User: The target is the bacterial dehydratase FabZ: MNLEEIKRILPHRYPMLLIDKVLELDPGNYCKAIKNVTANEQVFQGHFPQMAVMPGVMIVEAMAQVGGIVIHSVTPEGVVKQSLVFFAGIEKSRFRYPVVPGDQVVLTTTAKANRQSLWVLEGKAHVEGKLVAQAEIKLMLQPVFAENSTDV
The starting design is a 93-residue minibinder: SKEKRKLIREAVDDAEKIVDRIEKKGYKDLAKVAKKELKKIRKKLDDPGKEISFSEWILIALIIELGAMLFGSEDILNLFYYYVAKVEPLFNQ

The two are predicted to dock like this:
């Protein structure tokens, strides 16, 4: 799944669309995707001027965008064009190694439970085969239609 | 630290204003969930014996980021980047 296909699912745009490519999708179960970390990202102006490090909050956001693809994959077609997910909770977050420009982050978000519009997912991030971050995330689905009111 | 708690309280204040706008835009279920979570965090901030977790900080930051997306607001997006730069380092010692 390429970037243009991802943009049809996720309402996120520059600079907050973090997912470059989907590698694997098991509908309703899990999604594996990549984020390429580059030196020109806006967040590195402030985090940190002396040494660019991807913030943990941005890694968790990327996990949730991958989670949005999992959730959208089982959303009834014809009603929902795009899926915006909202964080209802974050638990058990752990950040083991810094993520820096030049890293390719492999994100795997796996569904653990869903009830109505609330999903519990496990997010993991690997760089060069090492587990660099993980979290349990709770997401609510908010459907979005083709008429965007945002010009970002 | 006192600096960390002050900055997190400021971020909660801004997140609550953003949630009020989310509610007025018609996202009442999202607003209700966000208000509940922010209320729990504020209660912890008011108790000097309790610490705000990194996961709770991430939730605050992502509420602000959601506001930036829903309203197409560069000002809210810059506020998000401001808090990321100021608060997240206070957890990574």
């Amino acid at each position: 799944m390429n970037l243009e296909e991802i943009k049809r699912i996720l309402p996120h745009r520059y600079p907050m669309l973090l997912i470059d490519k989907v590698l694997e999708l098991d509908p309703g179960n899990y999604c594996k995707a990549i984020k390429n970390v580059t030196a020109n990202e806006q967040v590195f102006q402030g985090h940190f001027p002396q040494m660019a490090v991807m913030p943990g909050v941005m890694i968790v956001e990327a996990m949730a965008q991958v989670g949005g693809i999992v959730i959208h994959s089982v959303t009834p077609e014809g009603v929902v064009k795009q899926s915006l997910v909202f964080f209802a909770g974050i638990e058990k977050s752990r950040f083991r190694y810094p993520v820096v420009p030049g890293d390719q982050v492999v994100l795997t978000t796996t569904a653990k439970a869903n009830r109505q519009s609330l999903w519990v997912l496990e997010g993991k991030a690997h760089v060069e085969g090492k587990l660099v971050a993980q979290a349990e995330i709770k997401l609510m689905l908010q459907p979005v239609f083709a008429e965007n009111s945002t010009d970002v | 630290s006192k600096e960390k708690r002050k900055l997190i309280r400021e971020a909660v204040d801004d997140a609550e204003k953003i949630v009020d706008r989310i509610e007025k835009k018609g996202y009442k279920d999202l607003a209700k969930v966000a208000k509940k979570e922010l209320k729990k965090i504020r209660k912890k901030l008011d108790d000097p014996g309790k610490e705000i977790s990194f996961s709770e900080w991430i939730l605050i930051a992502l509420i602000i980021e959601l506001g930036a997306m829903l309203f197409g607001s560069e000002d809210i997006l810059n506020l998000f980047y401001y808090y990321v730069a100021k608060v997240e380092p206070l957890f990574n010692q």
Where do they meet?

Advisor: Binder helix 3 lies across a largely hydrophobic patch formed by the target's V57, V60, F86, F87, I90 and F95, with the acidic E61 alongside. Helix 4 runs past the target's P15, M16, H47 and P55, while helix 2 covers its F86, A88 and M140. All structures and binding effects here are a model's predictions, not measurements.

User: The first step is I58→V. What is its effect on binding?

Advisor: Neutral, as predicted. Binder I58, in helix 3, rests against the target's V57, V60, I90 and F95. The smaller valine gives up F95 but keeps the rest and touches F87, so it seems to fill the space adequately. The working design keeps I58.

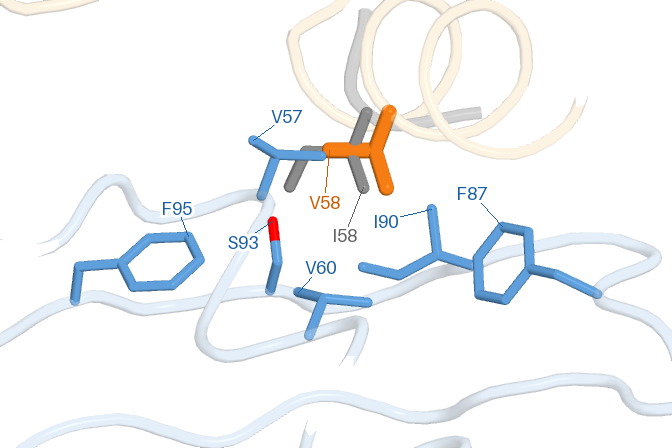
I58→V near target V57, V60, I90 and F95, with the old side chain gray, the new one orange and the target blue. The close-ups each come from a single predicted structure, whose polar contacts are dashed; some don't hold up in repeat predictions, and the text doesn't count them.

User: My colleague thinks L66→Q binds more poorly than the working design. Is that true?

Advisor: No, it is predicted to bind more strongly. The leucine, in helix 3, touches the target's L84 and F86; glutamine touches F86 and F87, and binder L70 also reaches F86. A slender, polar side chain may suit the edge of this strand, where backbone groups are available. Q66 joins the working design.

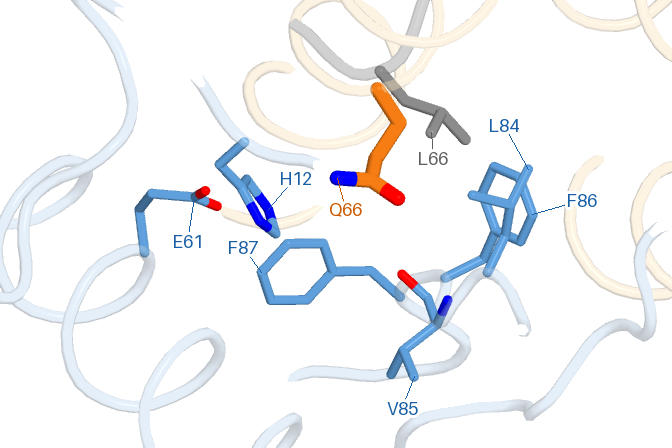
L66→Q beside target L84, F86 and F87.

User: How does L77→F affect the thermodynamic favourability of binding?

Advisor: The computed favourability goes down. Binder L77, in helix 4, nestles against the target's P15 and M16. Phenylalanine keeps only M16, and binder F80 loses its own contact with that methionine. The rigid ring probably fits this loop less well, so L77 stays.

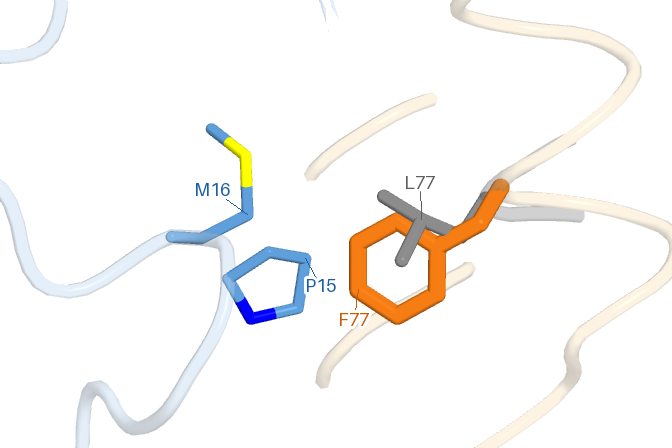
L77→F next to target P15 and M16.

User: Is E88→M favourable or unfavourable?

Advisor: Unfavourable, in the model. Binder E88, in helix 4, lies against the target's P55 and hydrogen-bonds to the backbone of G56 and V57. Methionine touches H47 and P55 but cannot replace those bonds, which likely explains the loss. E88 is retained.

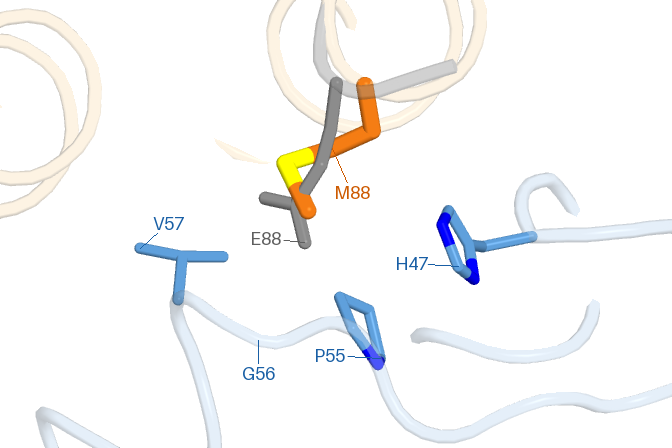
E88→M among target H47, P55, G56 and V57.

User: What does I58→W do to binding?

Advisor: The prediction is negative, strongly so. Tryptophan spreads to the target's G56 and S93 but loses F95. Nearby, binder F54 also loses F95, and binder S55 loses its hydrogen bond to the target's S93 backbone. A space that accepts isoleucine or valine appears too tight for this ring. The change is dropped.

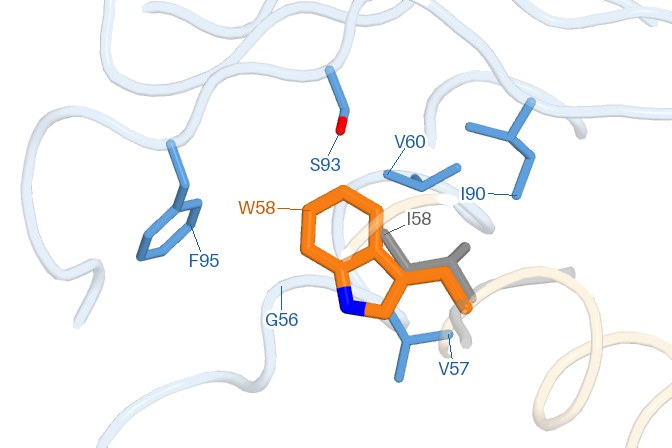
I58→W with target G56, V57, V60, I90, S93 and F95.

User: Is my colleague correct that E88→V binds more poorly than the working design?

Advisor: Yes, predicted binding is far weaker. Valine touches only the target's H47, giving up both P55 and the bonds to the G56 and V57 backbone. It shares methionine's nonpolar character and lacks its reach, which may be why it costs more. The glutamate stays.

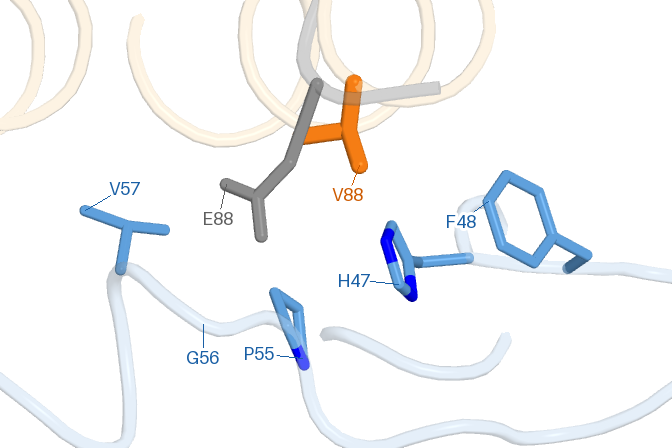
E88→V near target H47, P55, G56 and V57.

User: What happens to the favourability of binding with A85→S?

Advisor: It is essentially unaffected in the prediction. Alanine and serine both sit against the target's G46 from helix 4, and the added hydroxyl finds no hydrogen-bond partner on the target. The working design keeps A85.

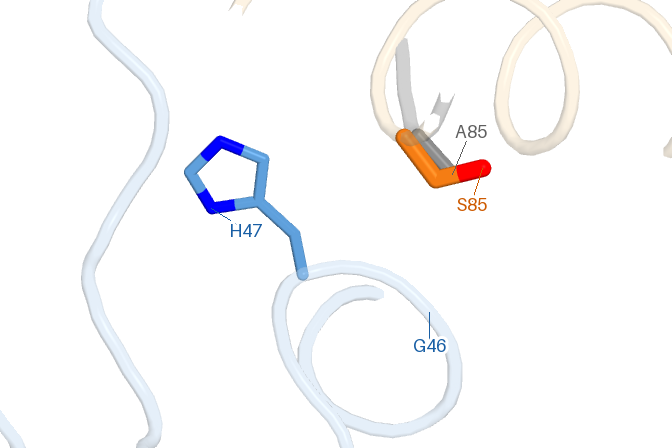
A85→S beside target G46 and H47.

User: State whether Q66→Y is favourable or unfavourable.

Advisor: It is predicted to be unfavourable. Tyrosine keeps the target's F86 but loses F87, and binder L70 parts from F86. The original leucine also misses F87, suggesting that glutamine's advantage lies in reaching it. Q66 remains.

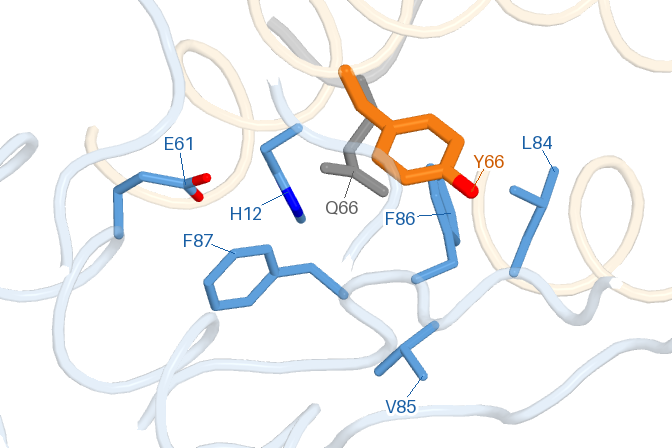
Q66→Y along target L84, V85, F86 and F87.

User: A verdict on the effect of V33→I?

Advisor: Neutral, by the model's estimate. Binder V33, in helix 2, touches the target's A88 and M140, and isoleucine does the same. Its extra carbon reaches no new partner, and the change is not carried forward.

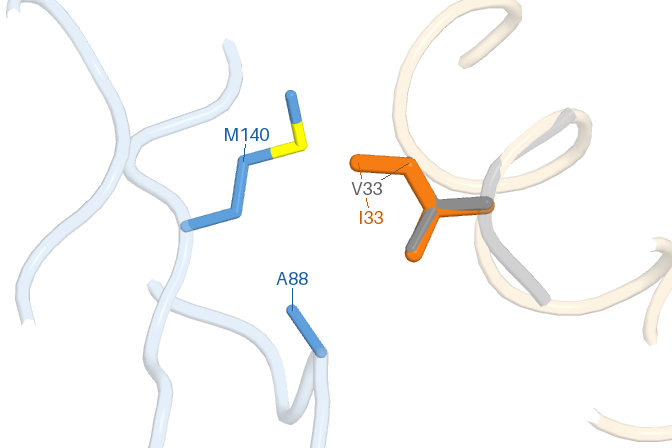
V33→I against target A88 and M140.

User: My colleague expects D29→N to weaken binding relative to the working design. Do you agree?

Advisor: No, computed binding is comparable. This helix 2 position only grazes the target's M140 and Q142 with either residue, so removing the charge seems to matter little. D29 stays.

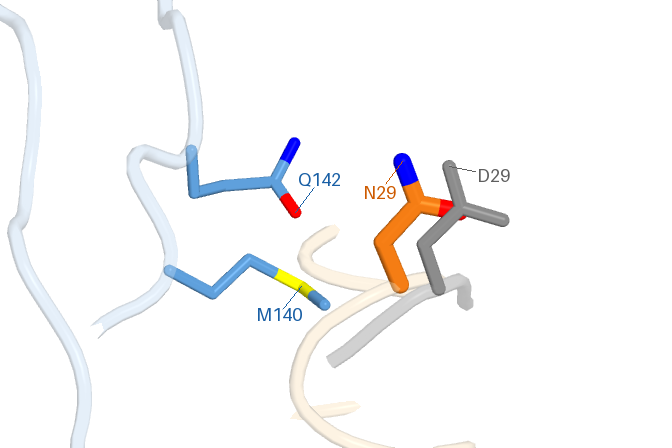
D29→N near target M140 and Q142.

User: Does V33→H make binding more or less thermodynamically favourable?

Advisor: The predicted favourability hardly moves. Histidine keeps the target's A88 and M140 and adds a hydrogen bond to the A88 backbone, while binder L70 loses the target's F86. These may offset each other, or the position may simply be tolerant. V33 is kept.

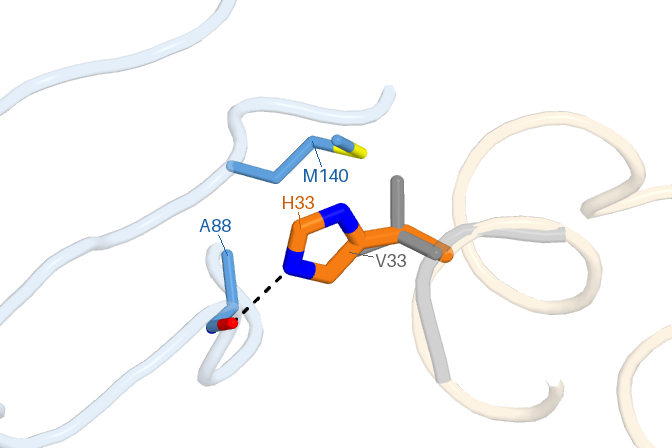
V33→H with target A88 and M140.

User: Would you call L62→A favourable or unfavourable?

Advisor: Unfavourable, according to the prediction. Binder L62, in helix 3, fits among the target's V57, V60 and F87. Alanine reaches only F87, presumably leaving a gap beside the valines. The working design keeps its leucine.

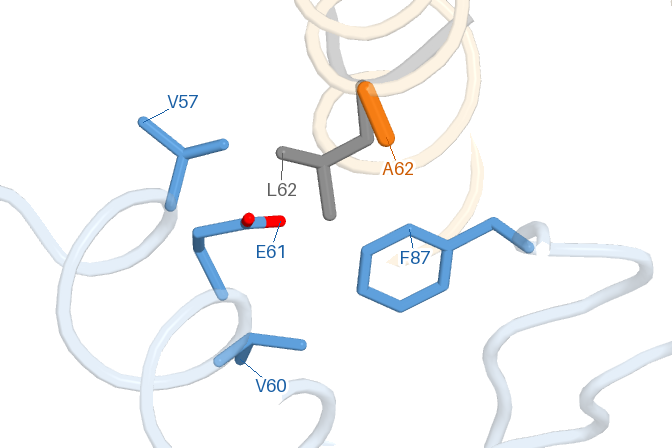
L62→A among target V57, V60 and F87.

User: And the effect of L62→Y?

Advisor: Negative, with a large predicted loss. Tyrosine hydrogen-bonds to the target's E61 and touches A64 and F87, but abandons V57 and V60. Binder S55 also loses its hold on the target's I90 and S93. The bulky ring probably displaces helix 3, at a cost the new bond cannot repay. L62 stays.

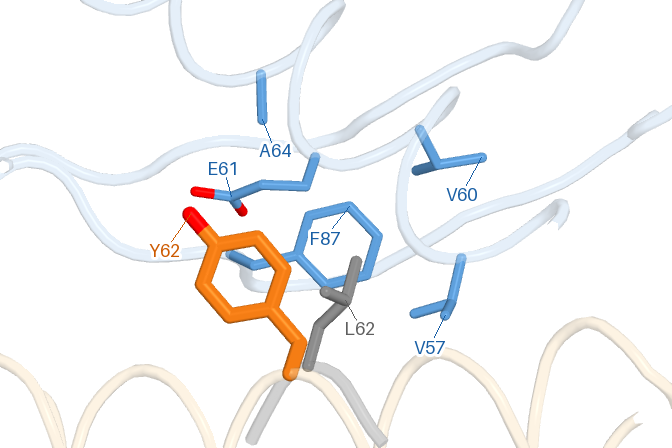
L62→Y with target V57, V60, E61, A64 and F87.

User: Is it true, as my colleague thinks, that E65→W binds more poorly than the working design?

Advisor: No, the model has it binding more strongly. Binder E65, in helix 3, touches the target's M16 but puts a negative charge close to its E61. Tryptophan removes that repulsion, lies against M16, M58 and E61, and hydrogen-bonds to E61. Binder N78 also gains a bond to the target's Q42. Charge relief and closer packing may both help, though this step cannot separate them. W65 enters the working design.

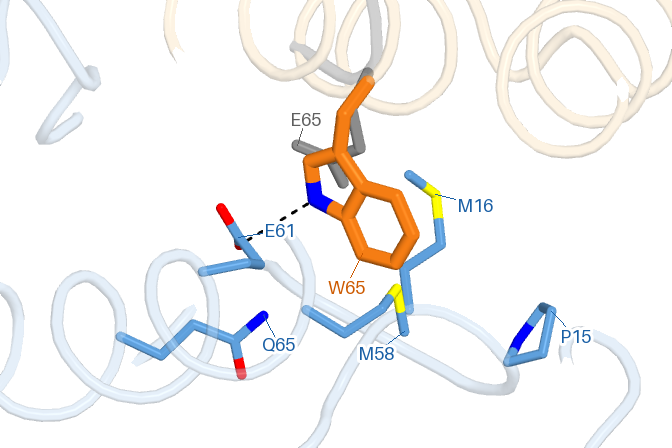
E65→W near target M16, M58 and E61.

User: How is the favourability of binding affected by E88→D?

Advisor: It is predicted to stay about the same. The shorter aspartate loses the target's P55 and the bonds to the G56 and V57 backbone, but hydrogen-bonds to H47 instead. Given the losses with methionine and valine, what seems to count is an acidic group with a hydrogen-bond partner. E88 is kept.

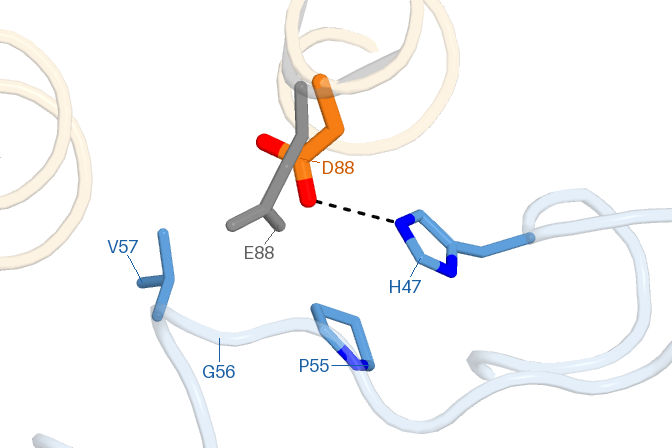
E88→D among target H47, P55, G56 and V57.

User: Which design is best overall?

Advisor: The one carrying E65→W + L66→Q. It is predicted to bind far better than the start, with a confidently modelled interface in which binder Q66 also hydrogen-bonds to the target's F87 backbone.
Its sequence is: SKEKRKLIREAVDDAEKIVDRIEKKGYKDLAKVAKKELKKIRKKLDDPGKEISFSEWILIALIIWQGAMLFGSEDILNLFYYYVAKVEPLFNQ

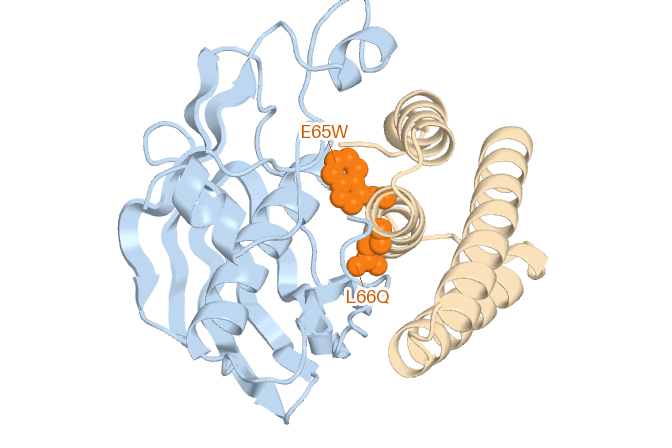
The whole final complex, with the target pale blue, the binder pale orange and the side chains that differ from the start as orange spheres.

User: What does this target want from a binder?

Advisor: The predictions favour aliphatic side chains of moderate size against the target's V57, V60, F87 and I90: isoleucine or valine at binder position 58, and leucine at 62. They disfavour large rings at either position and alanine at 62. Leucine also beats phenylalanine at 77, beside the target's P15 and M16.

A large ring is favoured at binder position 65, where tryptophan covers the target's M16 and M58 and bonds to E61, replacing a like charge. Position 66 does best with glutamine, which reaches the target's F87 backbone. Position 88 calls for an acid that can bond to the target's G56 and V57 backbone or to H47, so avoid nonpolar replacements there. Binder positions 29, 33 and 85 tolerate the changes tried, with no predicted gain.